Student: How does an antibody grip a site that combines glycine-rich strands, exposed hydrophobic side chains and a loop bearing a charged arginine? That is the problem on this DUF306 domain-containing protein from Corynebacterium.

The target: MMTLMSLRTPLSTAAALILVGAATAHAAEAAPITGTEWRLATAPEAFFVLHEDGTIGGNDGCNVFHGAATLDGDALTVGDLASTMRFCDMEVSLTGILDGTHAVTVEGDTLTLTDAHGTRWSFSAAE

The starting Fv: VH: QVQLVQSGAEVKKPGASVKVSCKASGYTFPIDIIHWVRQAPGQGLEWMGYIDLEFGLTKYNEKFRGKATMTSDTSASTAYMELSSLRSDDTAVYYCARENIRTNSLDYWGQGTTVTVSS VL: DIVMTQSPSTLSASVGDRVTITCKASQDVSNHLAWYQQKPGKAPKLLISDSTTLQSGVPSRFSGSGSGTEFTLTISSLQPDDFATYFCQQNYGQDGTFGQGTKLEIK

Tutor: It has to match shape, hydrogen bonds and charge together. All structures and binding outcomes here are computer predictions, not measurements. Numbering is sequential along each chain. HC and LC mark the binder's heavy and light chains, and unmarked residues are the target's.

Student: The first round changes LC H to R at position 32 and N to T at position 91. The histidine rests on F87, and the asparagine grazes R86. Do these edits reduce affinity?

Tutor: Yes, predicted affinity decreases, so the start remains the incumbent, our best so far. LC R32 only brushes M85, LC T91 has no steady contact, and HC D52 loses its hydrogen bond to H66. These losses may explain the drop, but neither edit can be blamed alone.

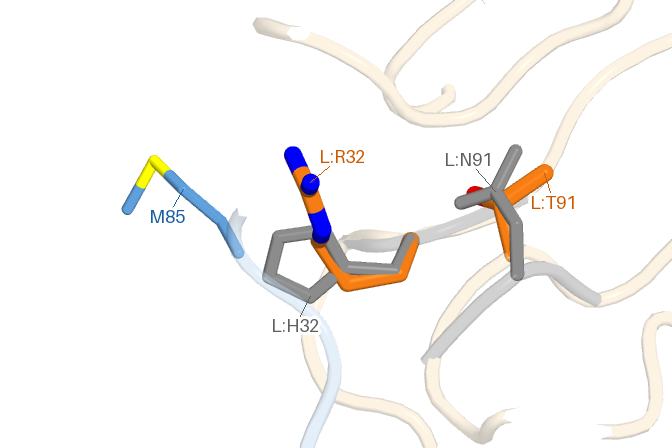
LC H to R at 32 and N to T at 91 near M85, with old side chains gray, new ones orange and target residues blue. Only one of the repeated predictions is pictured each time, with dashes for its possible hydrogen bonds; a bond that most other predictions lack is treated as absent in the text.

Student: Next come HC L to F at position 57 and LC G to E at position 93. The leucine touches F47 and G58; the glycine's backbone hydrogen-bonds to R86. Weaker or stronger?

Tutor: Stronger, by prediction, and this becomes the incumbent. HC F57 keeps both contacts and adds V64, while LC E93 retains the backbone bond. The ring may cover the hydrophobic strands better, and an acid may suit the neighborhood of R86.

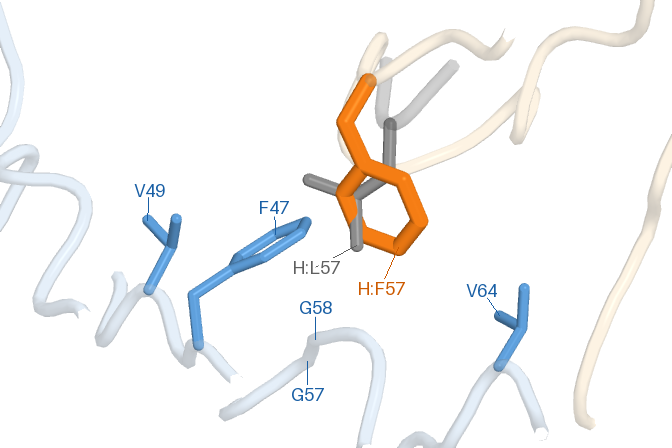
HC L to F at 57, with F47, V49, G57, G58 and V64.

Student: Now HC takes D to E at position 52, F to V at 55 and R to E at 102. The aspartate hydrogen-bonds to H66, the ring spans V49, H51, T55, I56, G57 and H66, and the arginine grazes M85. Does this bind more tightly than the incumbent?

Tutor: No, far less tightly in the model. HC V55 reaches only H66, HC E52 touches V64 and H66 without the hydrogen bond, and HC E99 loses its salt bridge to R86. Valine is probably too small to replace the ring.

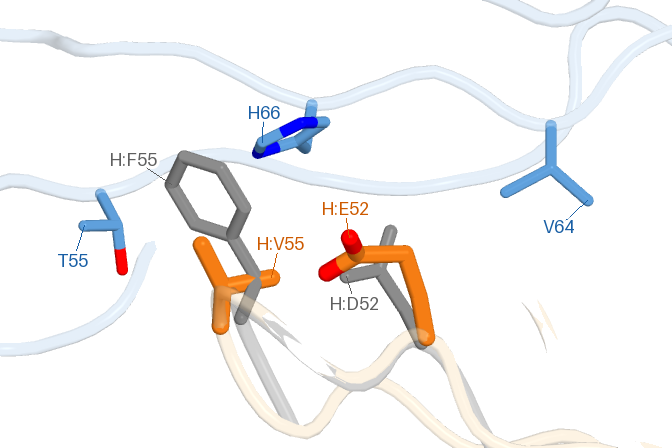
HC F to V at 55 and D to E at 52, with T55, V64 and H66.

Student: HC I31 contacts V64, F65, H66 and S83, while LC Y92 skims R86 and F87. Do HC I to V at position 31 and LC Y to W at position 92 reduce affinity?

Tutor: No, predicted affinity seems steady, and the incumbent stays. Both replacements keep the same partners, suggesting room for modest size changes.

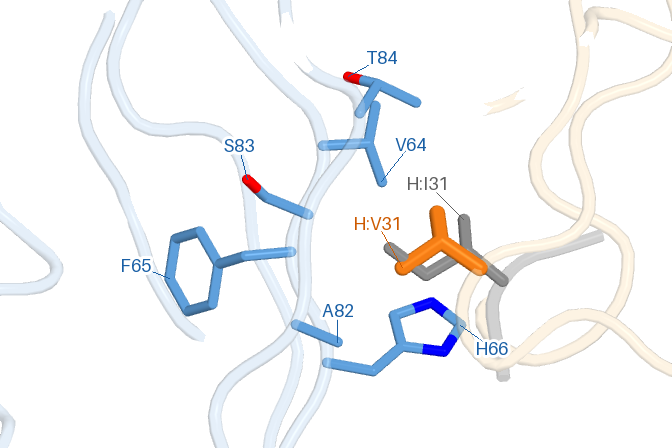
HC I to V at 31, with V64, F65, H66 and S83.

Student: HC E54 lies against H66, and HC E99 pairs with R86. Weaker or stronger with E to M at position 54 and E to L at position 99?

Tutor: Much weaker, as computed. HC M54 touches T55 and H66, but HC L99 merely grazes T84. Losing the salt bridge is the likely cost, since leucine cannot balance arginine's charge.

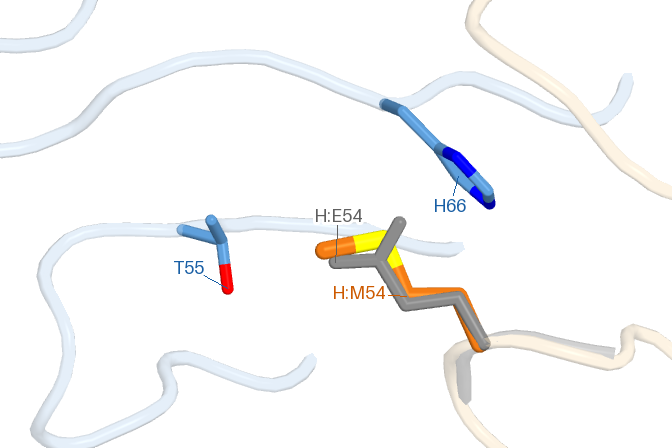
HC E to M at 54, with T55 and H66.

Student: Consider LC N to T at position 91 and Q to E at position 94. The asparagine makes a backbone hydrogen bond to R86; the glutamine bonds to N59 and the C62 backbone and touches R86. Is binding tighter?

Tutor: Yes, it is predicted to be tighter, and both edits carry forward. LC T91 only grazes R86. LC E94 loses the C62 bond but keeps the N59 bond and contact with C62 and R86, while LC Y92 settles against F87. Another negative charge near R86 plausibly helps.

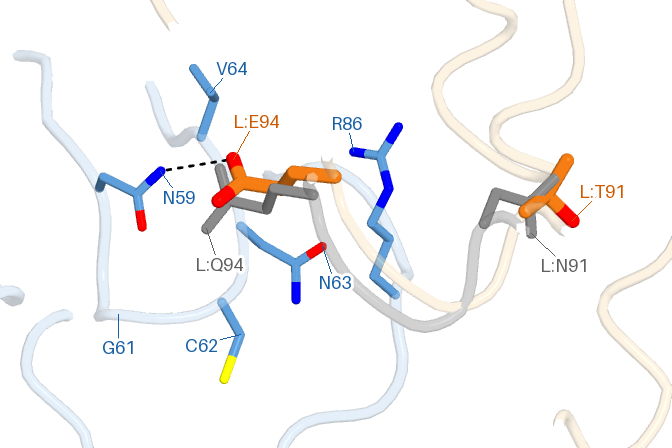
LC Q to E at 94 and N to T at 91, with N59, C62 and R86.

Student: This round combines HC I to L at position 33 with LC H to R at 32 and G to T at 96. The isoleucine touches V64, the histidine now skims M85, and the glycine has no steady partner. Does affinity fall?

Tutor: No, predicted affinity rises, giving a new incumbent. HC L33 still meets V64, LC R32 hydrogen-bonds to the M85 backbone, and LC T96 makes no lasting contact. The new bond may help. The same arginine lacks it in the first round, so its value seems to depend on its surroundings.

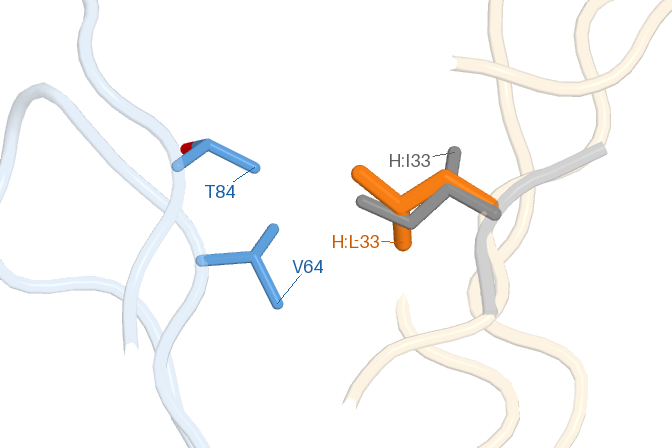
HC I to L at 33, with V64 and T84.

Student: Take HC F to L at position 57, with LC R to H at 32 and E to Y at 93. The ring now covers F47, V49, G57 and G58, while the LC pair bond to M85 and R86. Weaker or stronger?

Tutor: Far weaker, the model predicts. HC L57 keeps only F47 and G58, LC H32 brushes M85, and LC Y93 leans on F87. Reduced strand coverage and the loss of both bonds probably add up.

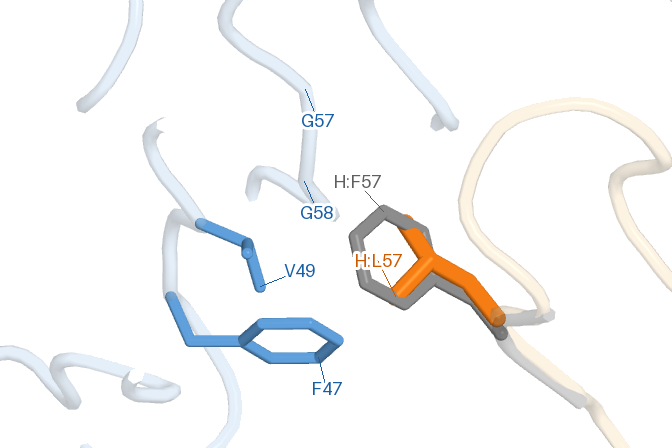
HC F to L at 57, with F47, V49, G57 and G58.

Student: What about HC F to T at position 55 and F to E at 57, plus LC Y to K at 92? Both phenylalanines cover the strands, and the tyrosine holds F87 through packing and a backbone bond. Does this bind more tightly?

Tutor: No, it is expected to bind far less tightly. HC T55 touches only H66, HC E57 sits near the like-charged E37, and LC K92 just reaches R86. Removing three rings while adding repulsion likely undermines both parts of the site.

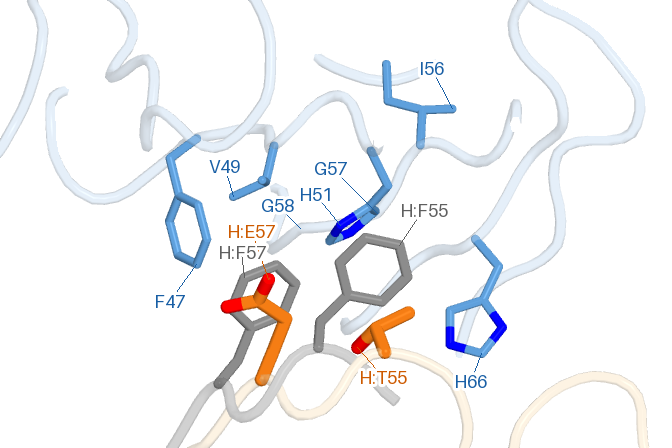
HC F to T at 55 and F to E at 57, with F47, V49, H51 and H66.

Student: At those same strand-covering rings, do HC F to Q at position 55 and F to L at position 57 reduce affinity?

Tutor: Yes, computed affinity drops sharply. HC Q55 touches H66 and bonds to the F65 backbone, while HC L57 meets F47 and G58. One new hydrogen bond apparently cannot repay the lost aromatic surface, and the bond from HC D52 to H66 goes too.

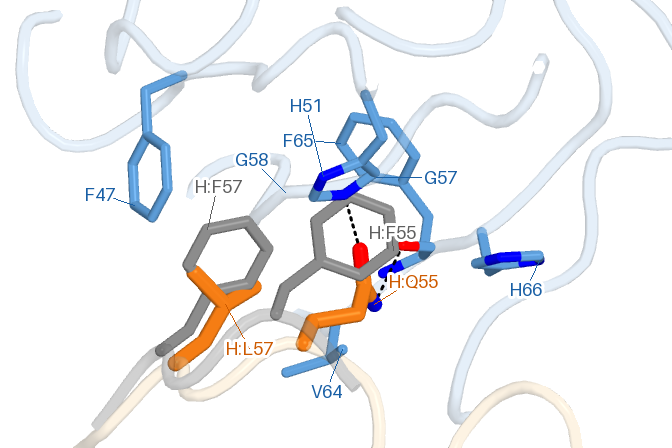
HC F to Q at 55 and F to L at 57, with F47, G58, F65 and H66.

Student: HC D52 bonds to H66, and HC I101 rests on T84. Weaker or stronger with D to S at position 52 and I to Y at position 101?

Tutor: Much weaker in the prediction. HC Y101 spreads over A82, S83 and T84, but HC S52 has no stable contact, and HC P30 also loses its backbone bond to H66. Serine may be too short to secure that histidine, though the bulky tyrosine could share the blame.

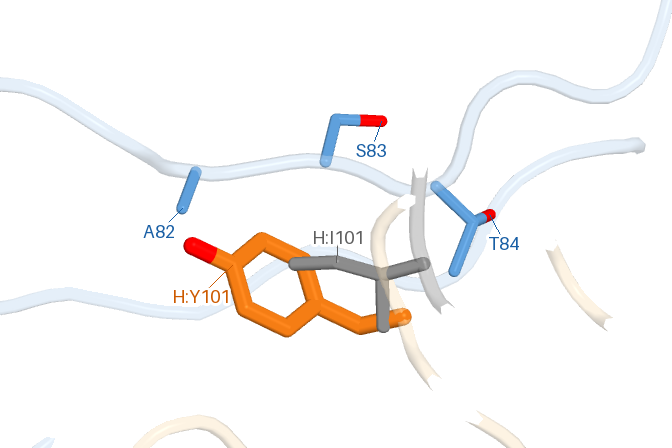
HC I to Y at 101, with A82, S83 and T84.

Student: Then HC P to I at position 30 and D to Y at position 52 replace both hydrogen-bond partners of H66. Does this variant bind more tightly?

Tutor: No, less tightly, as modelled. HC I30 skims H66, and HC Y52 lies against V64. Both original bonds vanish, and new ones from HC E54 to T55 and H66 seem not to compensate fully.

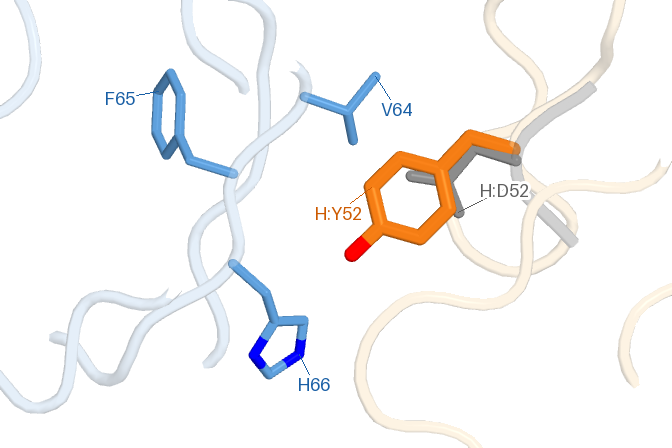
HC D to Y at 52, with V64, F65 and H66.

Student: HC I101 touches T84, and HC N104 touches M85 and R86. Do I to M at position 101 and N to T at position 104 reduce affinity?

Tutor: No, predicted affinity holds about level, and the incumbent stays. HC M101 shifts to A82 and S83. HC T104 keeps both partners and adds a backbone bond to R86. The contacts do not explain why that brings no gain.

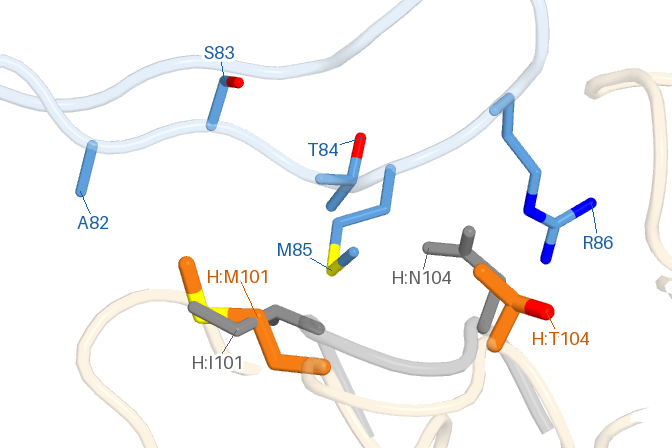
HC I to M at 101 and N to T at 104, with A82 through R86.

Student: HC E54 meets H66 but lies near the acidic D53, and LC E93 has its backbone bond to R86. Weaker or stronger with HC E to D at position 54 and LC E to T at position 93?

Tutor: Neither, by prediction, so the edits are left behind. HC D54 still meets H66 without the close approach to D53. LC T93 keeps the bond, presumably because a backbone bond needs no particular side chain.

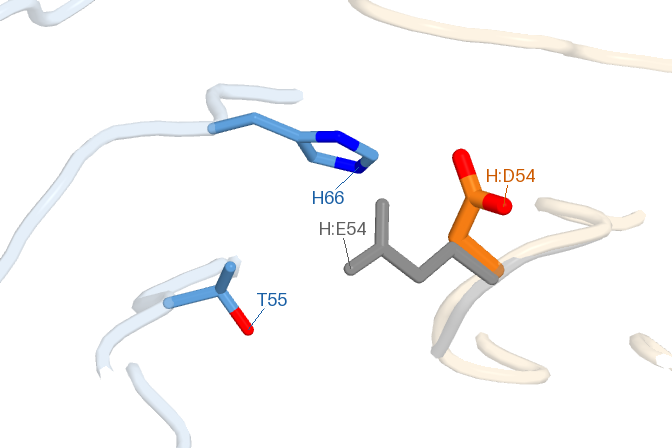
HC E to D at 54, with T55 and H66.

Student: HC L33 sits against V64, and LC Y92 holds F87. With HC L to F at position 33 and LC Y to L at position 92, is binding tighter?

Tutor: No, it is predicted to be far weaker, and the binder cannot be placed reliably, so its new contacts are unknown. Crowding at V64 or a poorer fit to F87 is only a guess.

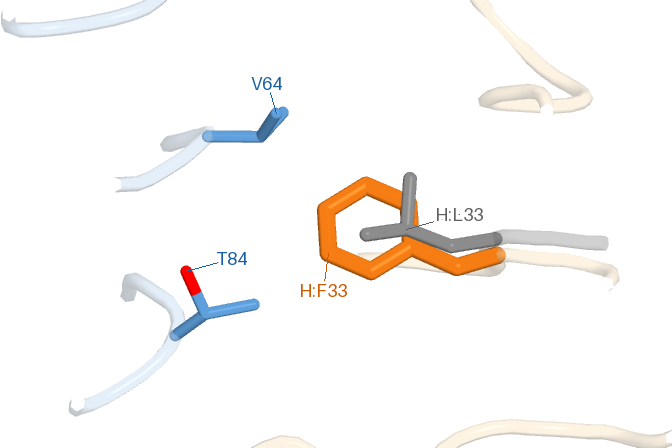
HC L to F at 33, with V64 and T84.

Student: Which design is best overall?

Tutor: The incumbent from round seven, with a confidently modelled interface and far better predicted binding than the start. It carries HC I to L at 33 and L to F at 57, plus LC H to R at 32, N to T at 91, G to E at 93, Q to E at 94 and G to T at 96.

Its sequence: VH: QVQLVQSGAEVKKPGASVKVSCKASGYTFPIDLIHWVRQAPGQGLEWMGYIDLEFGFTKYNEKFRGKATMTSDTSASTAYMELSSLRSDDTAVYYCARENIRTNSLDYWGQGTTVTVSS VL: DIVMTQSPSTLSASVGDRVTITCKASQDVSNRLAWYQQKPGKAPKLLISDSTTLQSGVPSRFSGSGSGTEFTLTISSLQPDDFATYFCQQTYEEDTTFGQGTKLEIK

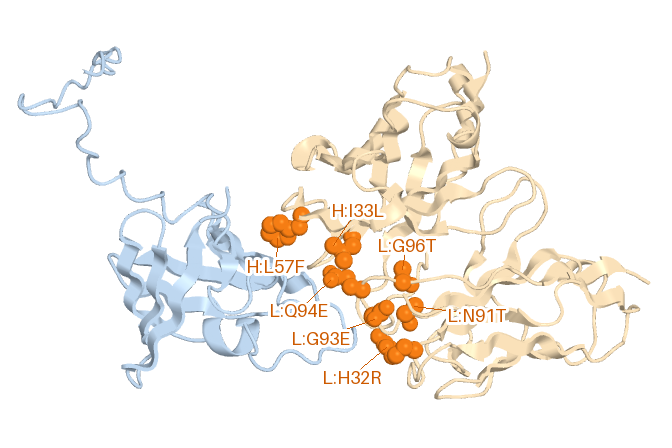
The final complex, with the target pale blue, the binder pale orange and side chains that differ from the start as orange spheres.

Student: So what does this target want from a binder?

Tutor: Every round combines edits, so individual roles are inferences. On the strands, the predictions favor phenylalanines at HC 55 and 57, where the target's glycines leave room for flat rings, and aliphatic residues at HC 31 and 33 against V64. Around H66, they favor hydrogen bonds from HC D52 and the HC P30 backbone.

Along the loop, they favor acids near R86, especially HC E99, with LC E94 also bonding to N59 alongside HC Y50. They also favor an aromatic at LC 92 beside F87, and LC R32 when it reaches the M85 backbone. HC 54, 101 and 104 and LC 93 seem to tolerate modest changes.

They weigh against small or polar replacements for the two HC rings, an acid at HC 57 near E37, and trading the H66 bonds or the R86 salt bridge for extra hydrophobic bulk.